Eighteen edits to a minibinder for a Roadblock/LAMTOR2 domain protein

The target is a Roadblock/LAMTOR2 domain-containing protein from Harpellales, possibly one domain of a longer chain.

Target sequence: MNNKNVTFSEFLGTSMDLIEGLMLIVITLHGKDILFRNVNQGLDEQKLEQELINQTIKTFDNMEKLGLSTDSVISAMYGGMQIVQFKSGNYYGTMVADSFSNSGQLLELSKSISKALKDLEIDE

Starting binder sequence: MSRYRLIFELVVENGTVDVIYSDGDPDLDPDEFKKVAAEYARETESIFGKDGDEIILDIYYDDDDN

Here is the predicted structure of the unmutated complex.
Amino acid sequence: MNNKNVTFSEFLGTSMDLIEGLMLIVITLHGKDILFRNVNQGLDEQKLEQELINQTIKTFDNMEKLGLSTDSVISAMYGGMQIVQFKSGNYYGTMVADSFSNSGQLLELSKSISKALKDLEIDE
Amino acid sequence: MSRYRLIFELVVENGTVDVIYSDGDPDLDPDEFKKVAAEYARETESIFGKDGDEIILDIYYDDDDN
């Protein structure tokens, strides 16, 4: 049992409680293994989640081929929702929130998650 | 940090994506990043569907917080 993974999961849960409208945080390793998943609104669509995970990988990989840093962050605003996606090393993160959620808080959370993920990578 | 960002306004209509606006770093290939943004918009509209008429997409370059 890895205490750092339990502490990180508690951090994500606390973060979802603090940001109104945040519905989903999913973090994968190498784009294939879901390491952490928190769902606030009962999103019960695993197919939709998997499609979004695949889309996240494809987008960041394409951006890296074109010269962007691997530590980039994507923010997409729609009429009813927003998506914040990030890559940190071999980890990919995707957050889905209501369009009325505070975009600045979501961006800051993505930075906090990326920093915490780098600490996990140090753990052998 | 987000010293730079690429900014796109995209409209998805019947599976076709129009890039209405883009702004970005002149050292990057704007035509290739427009293609990435258009594919992003098409894929996410396919996934979410109902609110995908117009998408504001920002891509932030993280800087070193030295």

Every structure and outcome below is a computed estimate, not a measurement, and would need experiments to confirm it.

The first candidate carries Tyr40→Asn, Gly52→Asn and Tyr60→His, and is predicted to be a large regression from the parent, here the starting design. Binder Tyr40, on the first helix, packs on target Gln55, Thr59, Ile74 and Ala76 and hydrogen-bonds to Gln85. Tyr60, on the third strand, pairs with Val73 through its backbone and packs on Leu107. With all three edits the model finds no reliable placement. Losing two aromatic rings may contribute, but the edits cannot be separated. The parent stays.

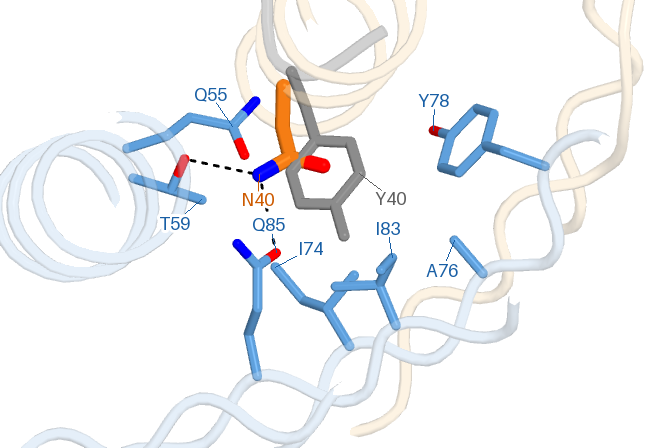
Tyr40→Asn in close-up, old side chain gray and new one orange, with target residues including Gln55, Ile74 and Gln85 in blue. Throughout, dashed lines are the polar contacts of just the one model drawn; only those that persist from model to model count as bonds in the text.

The next candidate modifies the binder through Ile56→His, Leu57→Ser and Asp58→Glu, and its predicted affinity falls sharply. In the parent, Ile56 and Asp58 pair backbone to backbone with target Met77 and Ser75, while Leu57 packs on Ala76. All three positions lose their contacts as the binder shifts. Two greasy residues have become polar, which probably suits this strand poorly, though no single edit can be blamed. The parent is kept.

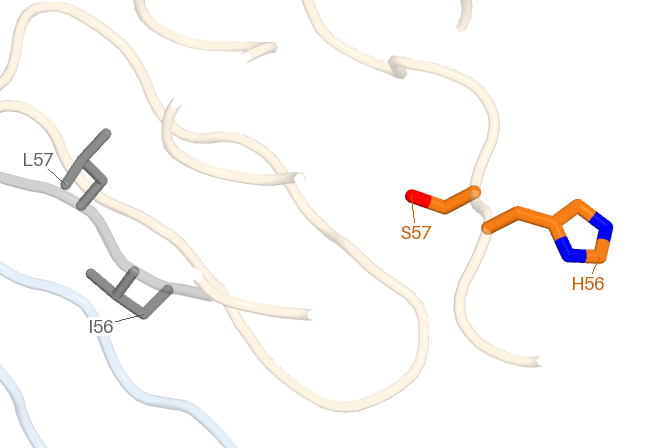
Ile56→His and Leu57→Ser, with the old binder laid onto the new pose and no target residue close enough to be drawn.

The Ile47→Gly variant is predicted to be a weaker binder than the parent. Ile47 sits on the first helix and packs on target Leu48, Glu51 and Leu52; glycine touches none of them. The likely reason is simple: glycine has no side chain to fill the space. A new backbone hydrogen bond from Tyr40 to target Gln55 does not make up for it. The edit is dropped.

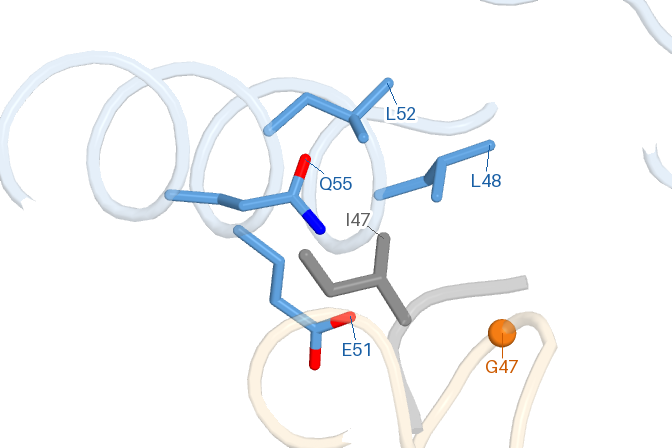
Ile47→Gly beside target Leu48, Glu51, Leu52 and Gln55.

Ile55→Glu comes next, and the predicted verdict is detrimental. Ile55, on the third strand, packs on target Tyr78. The glutamate makes no steady contact, the binder shifts, and neighboring Ile56 loses its backbone pairing with Met77. A charged side chain is probably a poor replacement for a greasy one against that tyrosine. New packing by binder Tyr4 and Val12 does not rescue the candidate, so the parent stands.

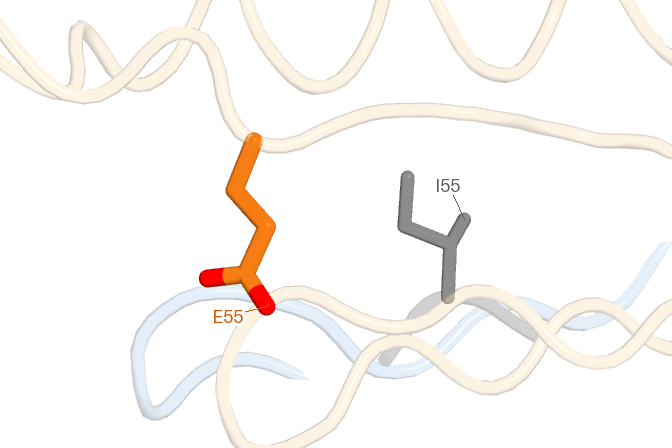
Ile55→Glu, with the old binder laid onto the new pose and no target residue close enough to be drawn.

With Phe48→Met, the binder is predicted to regress from the parent. Phe48, late in the first helix, packs on target Leu48, Leu52, Met81 and Ile83. Methionine keeps Met81 and Ile83 and adds Tyr78, but loses both leucines. It is greasy too, so the missing aromatic ring is the likelier problem. Phenylalanine stays.

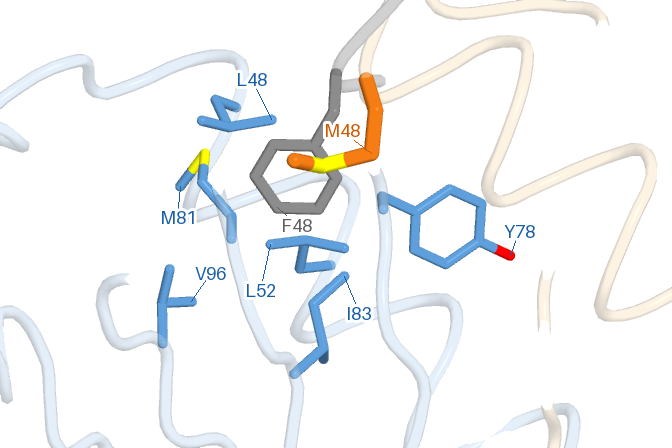
Phe48→Met among target residues including Leu48, Leu52, Met81 and Ile83.

The following candidate combines Phe33→Thr, Tyr40→Gln and Tyr60→Phe, and its predicted affinity holds about steady. Thr33 only grazes target Leu66, where phenylalanine packed on Leu66 and Leu68. Gln40 gives up most of the tyrosine's packing but keeps Gln55 and the hydrogen bond to Gln85. Phe60 keeps the backbone pairing with Val73 and the packing on Leu107. Those retained contacts, with new ones from binder Tyr4, may offset the losses. With no gain, the parent is unchanged.

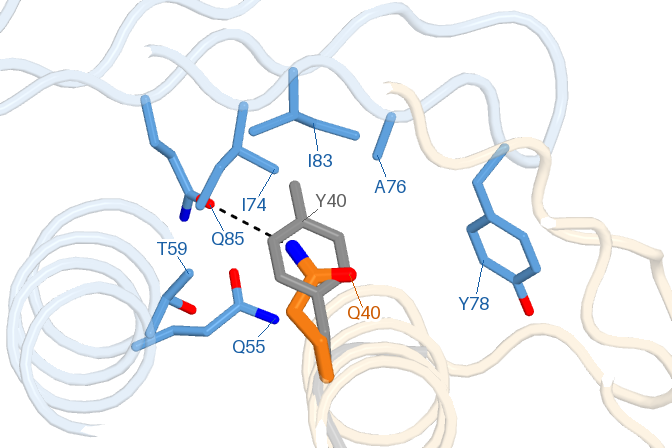
Tyr40→Gln near target residues including Gln55, Thr59, Ile74 and Gln85.

The Tyr40→Leu variant, a single edit, is predicted to be a far weaker binder than the parent. The tyrosine's packing and its hydrogen bond to target Gln85 give way to a model with no dependable placement. Leucine is greasy, but it has neither an aromatic ring nor a polar group, and this buried-looking spot seems to use both. The parent remains.

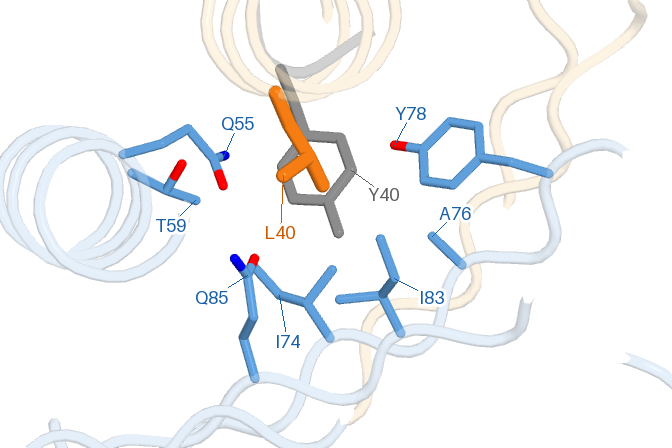
Tyr40→Leu near target residues including Gln55, Ile74, Ala76 and Gln85.

Glu43→Thr, Leu57→Ser and Tyr60→Phe are tried together, and the predicted verdict is strongly detrimental. Glu43, on the first helix, packs on target Gln55 and Lys58 and forms a salt bridge with Lys58; threonine keeps only Gln55. Ser57 and Phe60 make no steady contact in what is now a different pose. Threonine has no charge to offer the lysine, which may be part of the loss, but the three effects are entangled. None is carried forward.

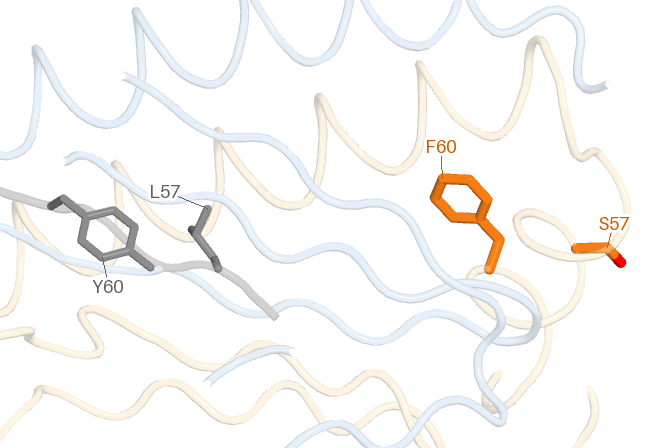
Tyr60→Phe and Leu57→Ser, with the old binder laid onto the new pose and no target residue close enough to be drawn.

A candidate with Phe33→Tyr, Tyr40→Met and Tyr61→Arg is predicted to fall far below the parent. Phe33 packs on target Leu66 and Leu68, and Tyr61, near the end of the third strand, also packs on Leu68. None of the three replacements has a trustworthy placement. Methionine at 40 cannot supply the tyrosine's polar group, a plausible contributor, though the other edits may matter as much. The parent is retained.

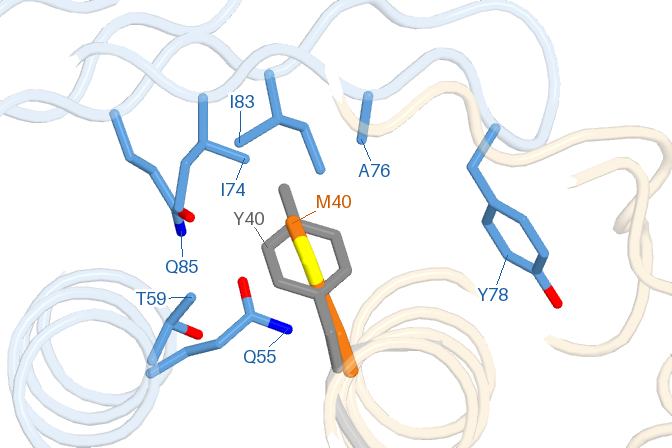
Tyr40→Met near target residues including Gln55, Thr59, Ala76 and Gln85.

It is through Phe33→Met, Asp51→Pro and Tyr61→Arg that the binder is modified next, and its predicted affinity drops steeply. Met33 still packs on target Leu68 but loses Leu66, and Arg61 merely brushes Thr70. The strand pairing also slips: binder Asp53 and Glu54 now pair with Met77, while Ile56 and Asp58 lose their partners. Proline is rigid and may disturb the loop before the strand, but this set does not isolate it. The edits are discarded.

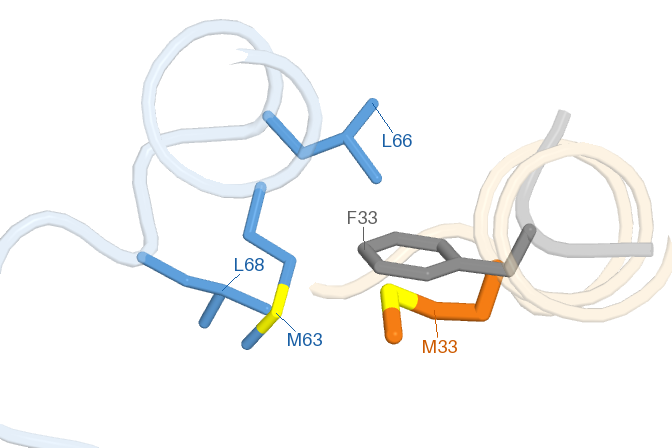
Phe33→Met beside target Met63, Leu66 and Leu68.

The Glu54→Lys variant is predicted to be a stronger binder than the parent. Residue 54 lies in the loop before the third strand and only skims target Met77 and Tyr78; lysine adds a similarly light touch on Gly79. Thr44 meanwhile loses its packing on Gln55. The edit reverses a charge, yet no charged partner appears, so the contacts do not explain the gain. Lys54 is carried forward in the new parent.

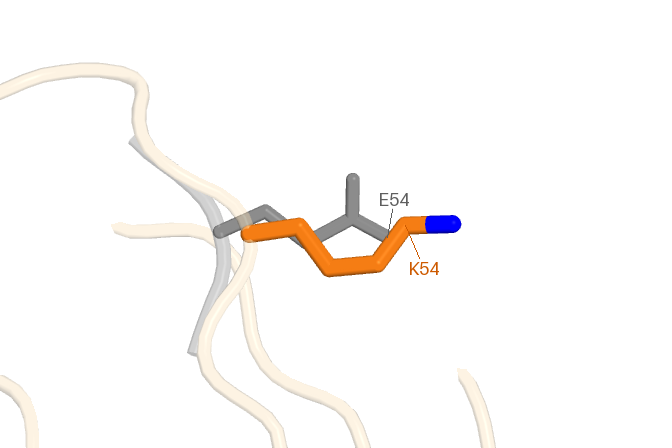
Glu54→Lys in close-up, with no target residue close enough to be drawn.

On that parent, Glu43→Asp is predicted to be inconsequential. Aspartate still packs on target Gln55 and keeps the salt bridge with Lys58, losing only the packing on that lysine. Keeping the negative charge probably matters more here than the side chain's length. Glutamate stays.

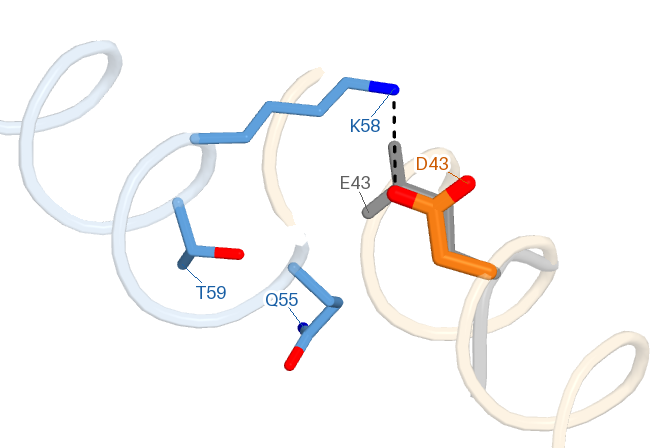
Glu43→Asp beside target Gln55, Lys58 and Thr59.

With Leu57→His alone, the binder is predicted to be much worse than the parent. Leucine packs on target Ala76 from the third strand; histidine makes no steady contact there. Thr44 also loses its hydrogen bond to Tyr78, and Lys50 its packing on Met81. A more polar ring is probably unwelcome where a greasy side chain sat. Leucine is retained.

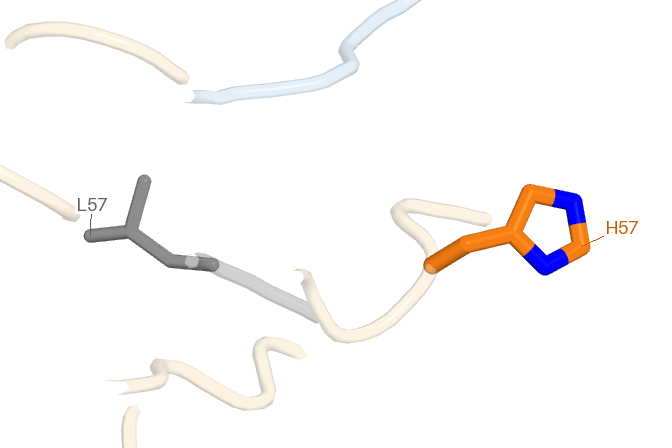
Leu57→His, with the old binder laid onto the new pose and no target residue close enough to be drawn.

Gly24→Asp, Glu45→Asp and Lys50→Arg arrive together, and the candidate is predicted to improve on the parent. Asp24 touches nothing on the target. Asp45, on the first helix, gains a hydrogen bond to Tyr78. Arg50, in the loop after that helix, trades packing on Met81 for packing on Tyr78 and Gly79, a backbone hydrogen bond to Tyr78, and a side-chain hydrogen bond to the backbone of Gly79. These polar contacts may account for the gain, but the edits are not separated. All three join Lys54 in the new parent.

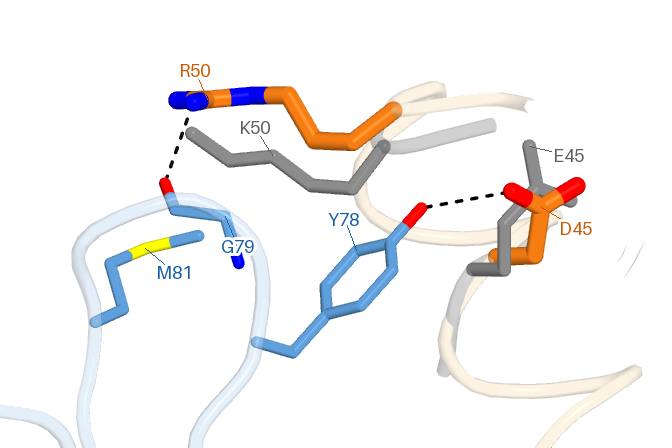
Lys50→Arg and Glu45→Asp around target Tyr78, Gly79 and Met81.

The Tyr61→Arg variant, now on its own, is predicted to be a far weaker binder than the parent. Tyrosine packs on target Leu68; arginine packs on Ser69 instead, and Phe33 loses Met63. Swapping an aromatic ring for a charged chain beside a leucine is the probable cause. Tyrosine stays.

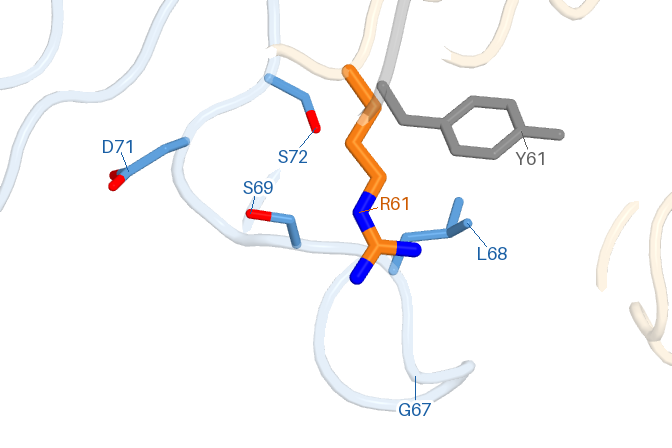
Tyr61→Arg near target residues including Leu68, Ser69 and Asp71.

Next come Ile7→Leu, Thr44→Ile and Tyr61→Arg, with a predicted loss of affinity. Residue 7 touches no target residue before or after. Ile44 packs on Gln55, Tyr78 and Ile83 but gives up the threonine's hydrogen bond to Gln55. Arg61 does pack on Leu68 this time, yet the candidate still trails. Given its effect alone, Arg61 probably contributes; the share of the other two is unclear. The parent holds.

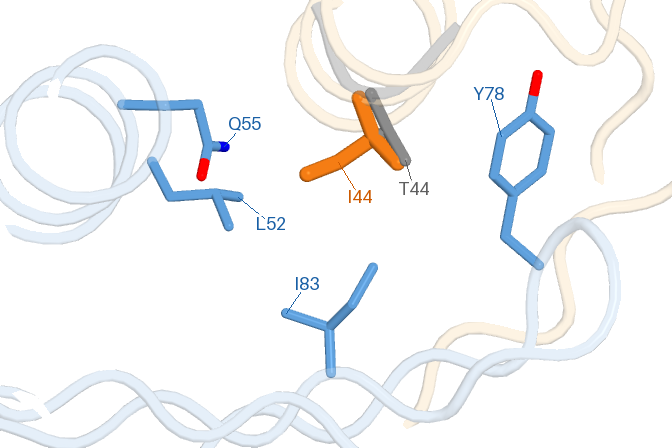
Thr44→Ile beside target Leu52, Gln55, Tyr78 and Ile83.

Asp58→Glu is predicted to leave affinity about where it was. The backbone pairing with target Ser75 survives intact, and the side chain keeps its negative charge, which fits so small an effect. Aspartate remains.

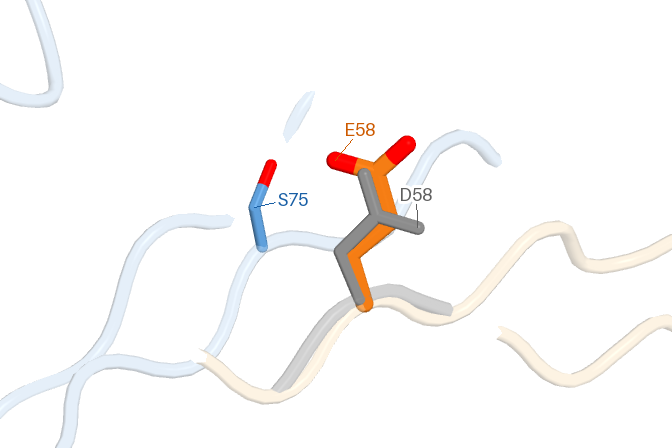
Asp58→Glu beside target Ser75.

The last candidate carries Tyr40→Pro, Phe48→His and Asp51→Glu, and is predicted to be far worse than the parent. Tyr40 and Phe48 hold broad packing surfaces in the parent, while Asp51 only grazes Tyr78. The model gives no confident position for any replacement. Proline tends to disrupt helices, and histidine is more polar than phenylalanine, so either could be at fault. None is kept.

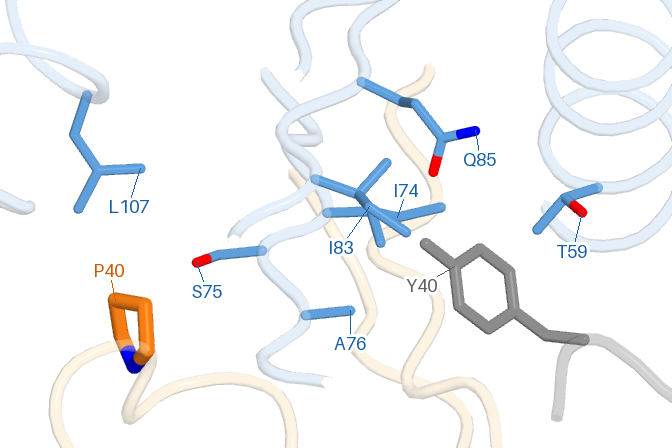
Tyr40→Pro, with the variant laid onto the earlier design's pose near target residues including Thr59, Ile74 and Gln85.

The overall best is therefore the starting design plus Gly24→Asp, Glu45→Asp, Lys50→Arg and Glu54→Lys, predicted to bind far better than the start.

Final binder sequence: MSRYRLIFELVVENGTVDVIYSDDDPDLDPDEFKKVAAEYARETDSIFGRDGDKIILDIYYDDDDN

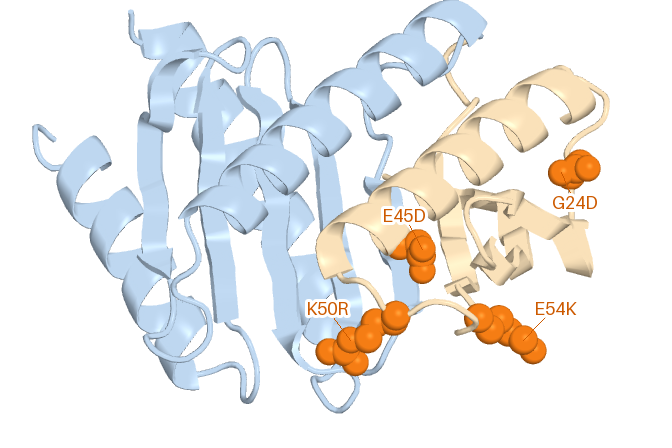
The whole final complex, with the target pale blue, the binder pale orange, and the side chains that differ from the start as orange spheres.

The predictions favor a binder that sets a mostly greasy helix face and a paired strand against this target. On the helix, position 47 wants a bulky greasy side chain against Leu48 and Leu52, and position 48 wants phenylalanine. Position 40 favors tyrosine, which combines a ring with a polar group; leucine fails there alone, while glutamine passes only in company. Position 43 wants a negative charge facing Lys58, and aspartate serves about as well as glutamate. On the strand, keep 55 and 57 greasy and 61 aromatic, and protect the backbone pairing of 56, 58 and 60 with Met77, Ser75 and Val73. Arginine at 50, with aspartate at 45, looks useful around Tyr78 and Gly79, though their separate shares are unknown. Lysine at 54 is favored for reasons the contacts do not show. What to avoid is glycine at 47, charge at 55 or 61, and histidine at 57; proline at 40 or 51 is suspect, but was tried only alongside other edits.